Methionine is the signature residue of this site on the nucleoid-associated protein SAMN04489761_0303, recurring along its helices and loops as a flexible, oily side chain. The binder is a 70-residue minibinder with two helices. All structures and effects described here come from computation, and none has been measured in an experiment.

Target sequence: MFGDISNMMGKLKEAQGKVEETKKRLDTVLIDESAASGNLKITVTANREIKAISVDKSLLQDKEELEDYLILTLNKALKRAGEINEQELAIAAKSGMPNIPGMDMFK

Starting binder: DDDVHLNPEEVAAQRKFFAEFKRLAKELFLIMLRGKLPGGGEEEPIATHDAEMQAFEEEFERALEKAAAN

The two are predicted to dock like this:
């Protein structure tokens, strides 16, 4: 099977464009995590940007407790954001990738 | 063969074209590796991805050379 190399370049650029569009869309994908029975709430984007931190007054009584919950909840939120980010970008890249003759790795 | 008679400007343009083609394909392949390859449902170490990138580059160069020769 033979393909036009120039046509395949166009398809690669289109796939890269889909990846870039997905990166932008991921700025609007929100991941919510909570801890301490809902008294700590954190929102991040799928691009690992922290958008909001909400701390109930009850958590302001013990500095060490609040810091521990922040570390736990932030790490969990950012891990989920990273997983979603990488999965969505890979889907975009795979869905737009052309078949290159002699290479089975692209499907 | 037209490749034997290419002037220096045409050779440079062809090299630039294939360099850009390789760059884009490598970038997209790396993105797919980070999101886990088709057929693999398990997490893999980053060091494993380095070997896969090297194999991809070698296979990709061979495929490009064959396509350009035709």
């Amino acid at each position: 099977m033979f393909g036009d190399i120039s046509n395949m370049m166009g398809k690669l650029k289109e796939a890269q464009g889909k990846v870039e569009e997905t990166k932008k869309r991921l700025d609007t994908v929100l991941i919510d995590e909570s801890a301490a029975s809902g008294n700590l709430k954190i929102t991040v984007t799928a691009n690992r940007e922290i958008k909001a931190i909400s701390v109930d007054k009850s958590l302001l009584q013990d500095k060490e407790e609040l810091e521990d919950y922040l570390i736990l909840t932030l790490n969990k939120a950012l891990k989920r954001a990273g997983e979603i980010n990488e999965q969505e970008l890979a889907i975009a890249a795979k869905s737009g990738m052309p078949n290159i003759p002699g290479m089975d790795m692209f499907k | 063969d037209d490749d034997v008679h290419l002037n220096p400007e045409e050779v440079a343009a062809q090299r630039k074209f294939f360099a850009e083609f390789k760059r884009l394909a490598k970038e997209l392949f790396l993105i797919m590796l980070r999101g886990k390859l088709p057929g693999g449902g398990e997490e893999e170490p980053i060091a494993t991805h380095d070997a896969e990138m090297q194999a991809f580059e070698e296979e990709f160069e061979r495929a490009l050379e064959k396509a350009a020769a035709n």

The binder's first helix runs along target I5, M9 and L12 and reaches target L89, A93 and M97. Its second helix lies against target M103. Each mutant is built from, and compared with, the best design so far, called the parent sequence.

## Positions 20 and 31

What does E20->W/I31->K do to the starting binder?

Predicted binding is greatly reduced. In the parent sequence, E20 touches target M9 and I31 rests against target L89 and A93. The mutant cannot be placed reliably, so its contacts are unknown. A lysine charge may suit that nonpolar patch poorly, but the tryptophan could also contribute.

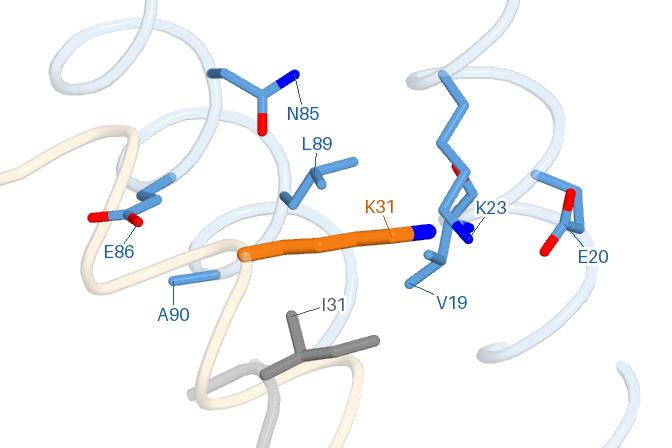
I31->K is overlaid on the earlier pose near target V19, L89 and A90, with the old side chain gray, the new one orange and target residues blue. Throughout, dashed lines are the polar contacts of just the one model drawn; some don't hold up in repeat predictions, and the text doesn't count them.

## Positions 21 and 32

How does F21->V/M32->L fare?

Predicted binding is improved, and this mutant becomes the parent sequence. Where F21 touched target M8, M9, L12 and I100, valine meets only M9. Binder L32 keeps methionine's contacts with target A93, K94, M97 and F106 and adds A90. The binder also repositions, bringing its Q14, K36 and F56 to target F2, F106 and G102, respectively. Less bulk at 21 may let it settle better, though neither replacement is tested alone.

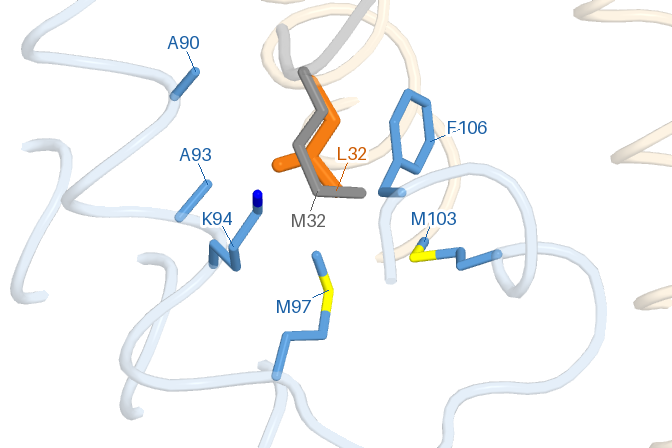
M32->L is shown with target A90, A93, K94, M97 and F106.

## Positions 20 and 41

What follows from E20->F/G41->K?

The pair is predicted to be harmful. Phenylalanine touches target M9, just as glutamate did, and loop position 41 makes no lasting contact in either form. Binder F17 loses target S6, but these small differences do not clearly explain the result.

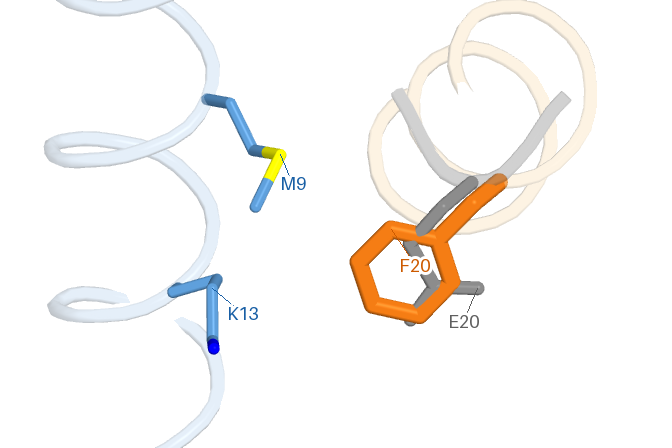
E20->F is shown beside target M9 and K13.

## Positions 17 and 59

Does F17->W/E59->L help or hurt?

By the model, this mutant is less likely to bind. Tryptophan meets the same target residues as phenylalanine (I5, S6 and M9), while position 59 trades target G102 for M103. Despite gains at target L12 and A93, binder Q14 and F18 lose target F2, and binder F56 loses target G102. The larger ring may disturb the fit nearby.

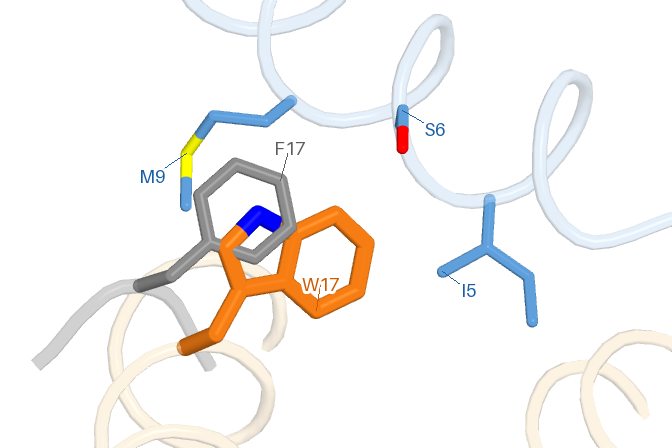
F17->W is shown with target I5, S6 and M9.

## Positions 28 and 39

What is the effect of L28->W/G39->R?

Predicted binding is reduced. Binder L28 sits among target L12, A15 and M97. Tryptophan gives up A15, reaches target A93 and P98, and hydrogen-bonds to the A93 backbone. Arginine loses glycine's faint contact with target E83. Binder L24 and F29 also part from target Q16 and M103, suggesting that the big ring displaces its neighbours.

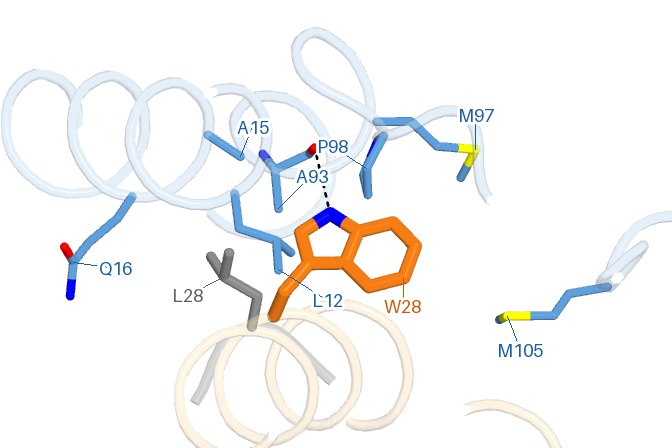
L28->W is shown among target L12, A15, A93, M97 and P98.

## Positions 27 and 28

How does E27->V/L28->F compare with the parent sequence?

It is predicted to be harmful. Valine cannot make glutamate's hydrogen bond to target Q16 and drops out of the interface. Phenylalanine keeps leucine's partners and adds target Q16 and A93, but binder A25 loses target L12 and binder L32 loses target A93. The missing bond, crowding or both could be responsible.

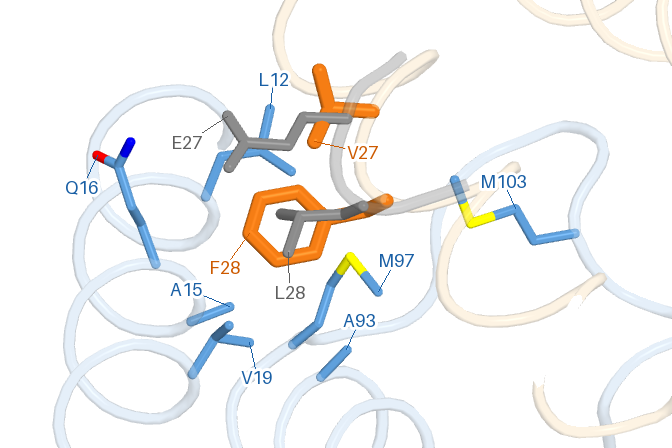
E27->V/L28->F is shown with target L12, A15, Q16, A93 and M97.

## Positions 17 and 56

What happens with F17->W/F56->K?

The model makes binding less likely. Position 17 keeps target M9 but loses I5 and S6. Binder F56 lay against target G102 and M103, whereas lysine finds no stable partner. Binder F60 takes up those two residues, apparently without making up for the lost nonpolar packing.

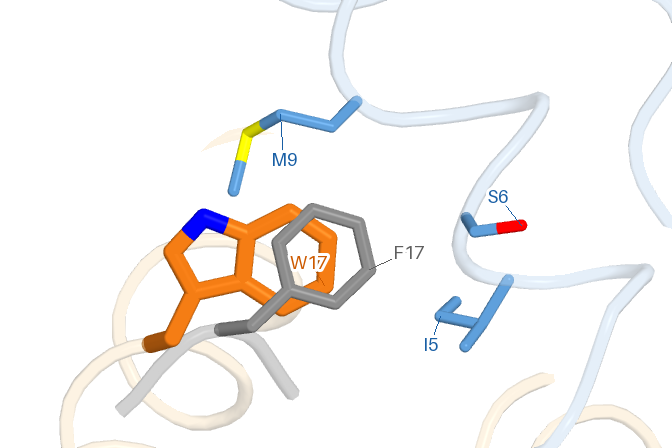
F17->W is shown beside target I5, S6 and M9.

## Positions 17 and 18

How does the binder respond to F17->E/F18->Q?

Predicted binding is essentially unchanged, and the parent sequence stays. Both new side chains still touch target I5, although position 17 loses target M9 and position 18 loses target F2. Glutamate hydrogen-bonds to target S6, which may offset those losses. Neither aromatic ring appears essential.

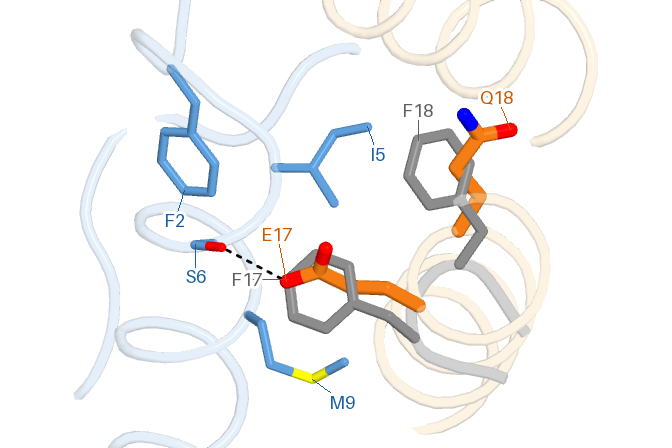
F17->E/F18->Q is shown with target F2, I5, S6 and M9.

## Positions 21 and 68

What comes of V21->Y/A68->L?

Predicted binding is reduced. Valine touched only target M9, while tyrosine also reaches I5, M8 and L12. Leucine firms up alanine's faint contact with target I5. However, binder A25 loses target L12 and binder F60 loses target M8. Together with the earlier F21->V mutant, this suggests that a ring at 21 gains contacts at the expense of overall fit.

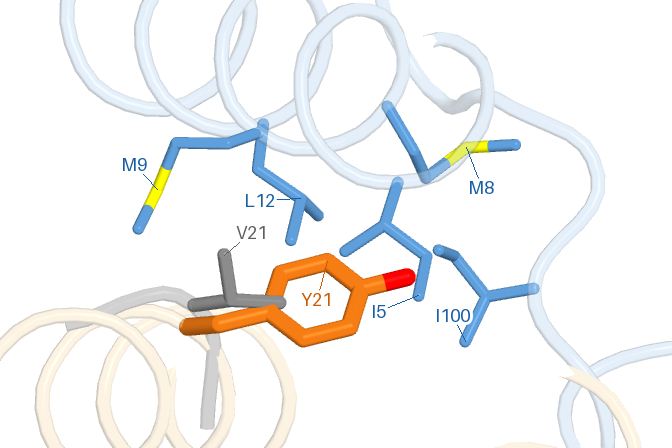
V21->Y is shown among target I5, M8, M9, L12 and I100.

## Positions 32 and 34

Which way does L32->R/R34->K move the prediction?

The mutant is far less likely to bind, by the model. Arginine at 32 hydrogen-bonds to the backbone of target F106 and K107 but loses leucine's contacts with target A90 and M97. Lysine at 34 only grazes target E86, against which arginine rested. The new polar bonds seem a poor exchange for the lost packing.

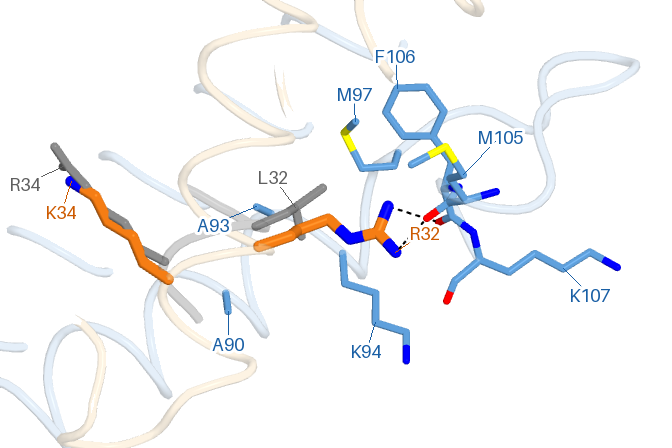
L32->R/R34->K is shown with target A90, A93, M97, F106 and K107.

## Positions 28 and 31

What does L28->F/I31->A do?

It is predicted to be very harmful. In the parent sequence, L28 contacts target L12, A15 and M97, and I31 contacts target V19 and L89. No dependable arrangement emerges for the mutant. Alanine is probably too short to span isoleucine's patch, and the ring at 28 may add strain.

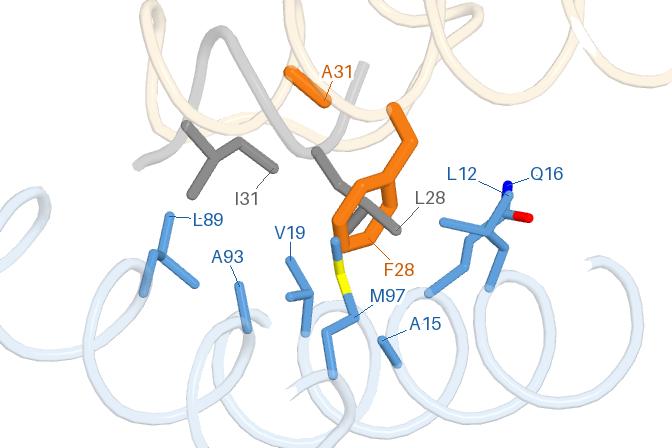
L28->F/I31->A is shown with target L12, A15, V19, L89 and M97.

## Positions 25 and 39

How does A25->V/G39->D turn out?

Predicted binding is reduced. Valine keeps alanine's contact with target L12 and adds I100. Aspartate puts a negative charge near target E83, which glycine only brushed. Repulsion is a plausible cause, as are lost loop flexibility and extra bulk at 25.

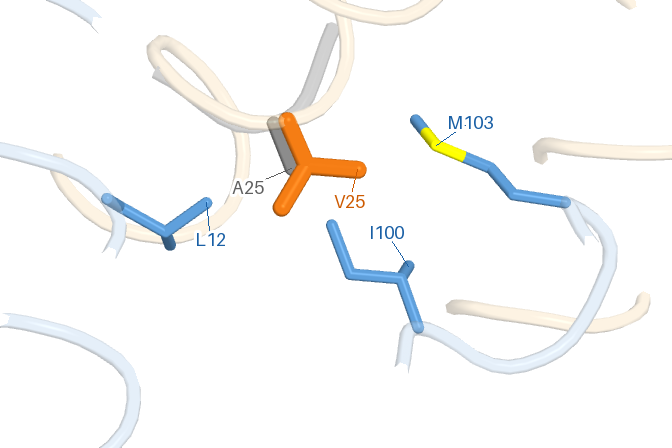
A25->V is shown with target L12, I100 and M103.

## Positions 3 and 39

What is expected of D3->L/G39->N?

The pair is predicted to be harmless, but brings no clear gain and is not kept. Position 3 has no persistent target partner before or after. Asparagine lightly brushes target K79 as well as E83, so the binder's loop appears to tolerate a neutral replacement for this glycine.

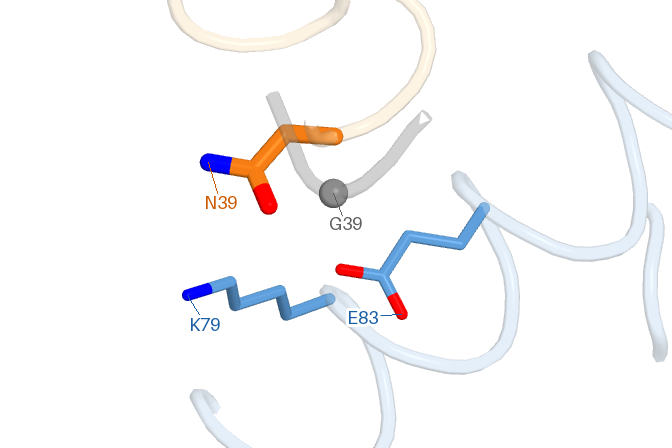
G39->N is shown near target K79 and E83.

## Positions 42 and 56

Does E42->D/F56->I help or hurt?

Predicted binding is sharply reduced. Position 42 stays outside the interface. Isoleucine keeps target G102 but loses M103, and binder F29 loses target M105. A broad ring may cover this target loop better than a branched side chain. Aspartate, which favors helices less than glutamate, could also weaken the second helix.

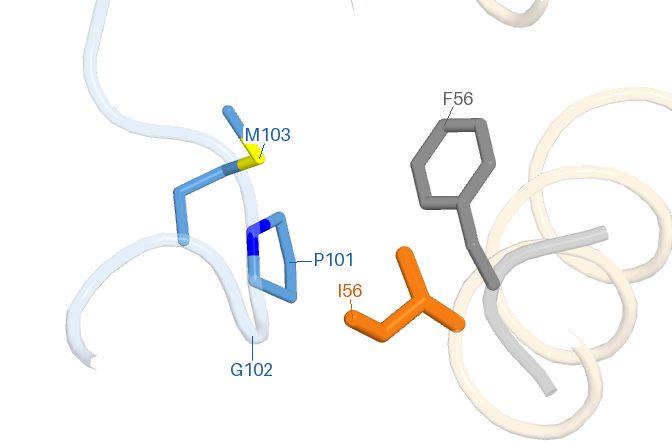
F56->I is shown beside target P101, G102 and M103.

## Positions 14 and 24

What results from Q14->A/L24->P?

By the model, binding becomes much less likely. In the parent sequence, Q14 touches target F2 and L24 touches target L12 and Q16. The mutant's placement is too uncertain to give contacts. Proline lacks the backbone hydrogen that a helix needs, so it probably distorts the first helix in the middle of the interface.

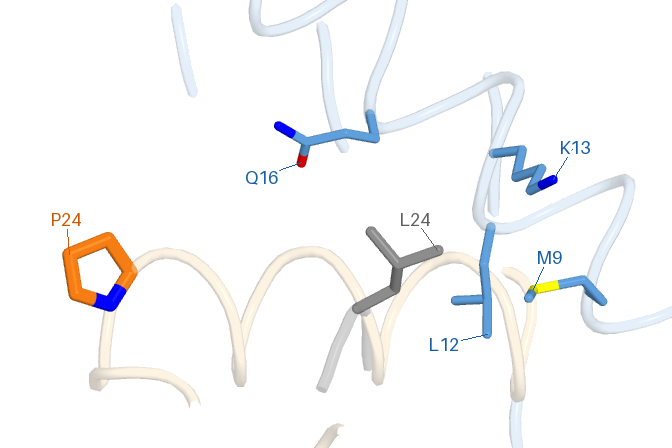
L24->P is overlaid on the earlier pose beside target M9, L12, K13 and Q16.

## Positions 42 and 59

What do the charge reversals E42->R/E59->K do?

They leave predicted binding about unchanged and are not carried forward. Position 42 still has no settled partner, and lysine touches target G102 as glutamate did. Charge at these positions seems to matter little.

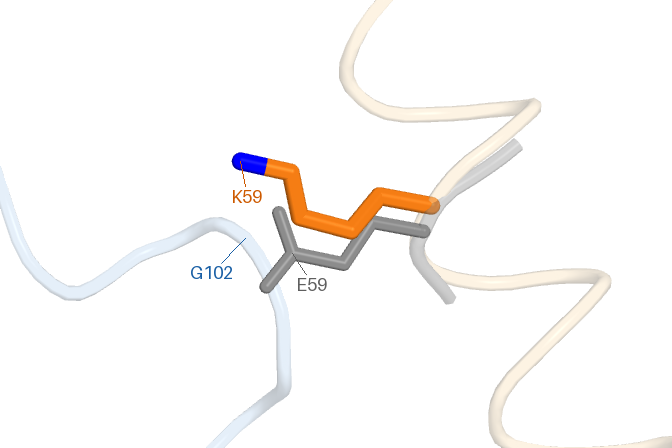
E59->K is shown next to target G102.

## Positions 49 and 59

How does H49->Y/E59->K fare?

Predicted binding is greatly improved, and both replacements are kept. Histidine made no lasting contact, whereas tyrosine lies against target G102 and M103. Position 59 leaves G102 and just grazes target M1. The binder sits differently, with its D1 touching target M1 and F2 and hydrogen-bonding to the M1 backbone. Binder Q14 and F18 lose target F2, and binder L24 loses target Q16.

Since E59->K made little difference alongside E42->R, tyrosine is the likelier cause, though it is not tested alone. Its ring may suit the exposed glycine backbone and the neighbouring methionine.

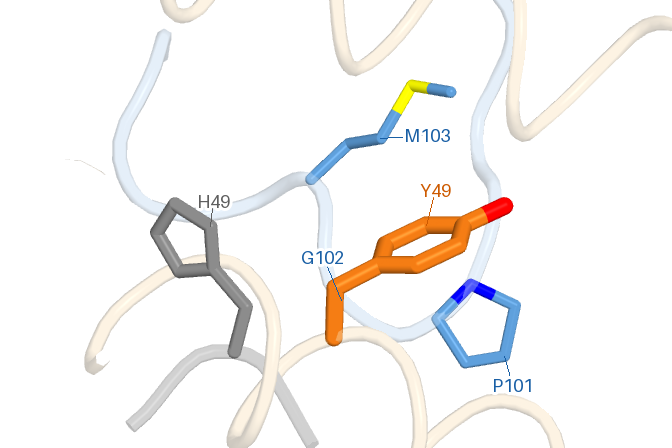
H49->Y is shown with target P101, G102 and M103, with the old binder overlaid on the new pose.

## What the target wants

The best design overall carries F21->V/M32->L/H49->Y/E59->K, and its predicted binding is greatly improved over the start.

Final binder: DDDVHLNPEEVAAQRKFFAEVKRLAKELFLILLRGKLPGGGEEEPIATYDAEMQAFEEKFERALEKAAAN

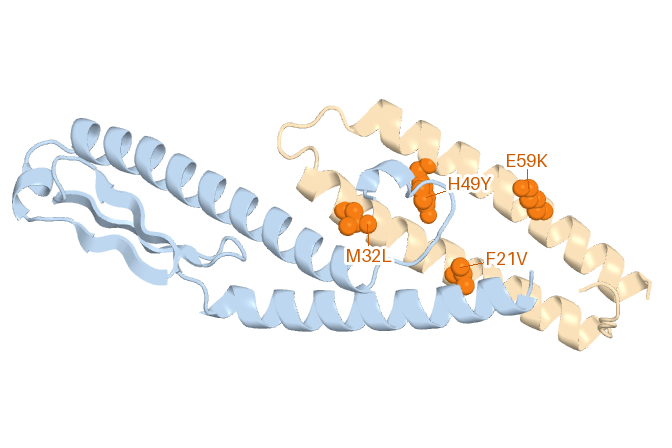
The final complex is shown with the target pale blue, the binder pale orange and side chains that differ from the start as orange spheres.

The predictions favor an unbroken first helix with small to medium nonpolar side chains. Binder V21 meets target M9, binder L24 and A25 meet target L12, and binder L28 lies between target A15 and A93. Binder I31 spans target V19 and L89, while binder L32 fits among target A93, K94, M97 and F106.

On the second helix, they favor aromatic rings at 49 and 56, beside the target's P101 to M103 loop. Binder positions 17 and 18 can accept polar side chains, and 42 and 59 tolerate reversed charge.

Because the replacements come in pairs, individual causes remain inferences. With that caution, the predictions argue against large rings at binder positions 20, 21 and 28, tryptophan at 17, proline at 24, a shortened side chain at 31, positive charge at 31 or 32, and negative charge near target E83. Extra contacts from a bulky side chain often bring no predicted benefit when its neighbours lose theirs.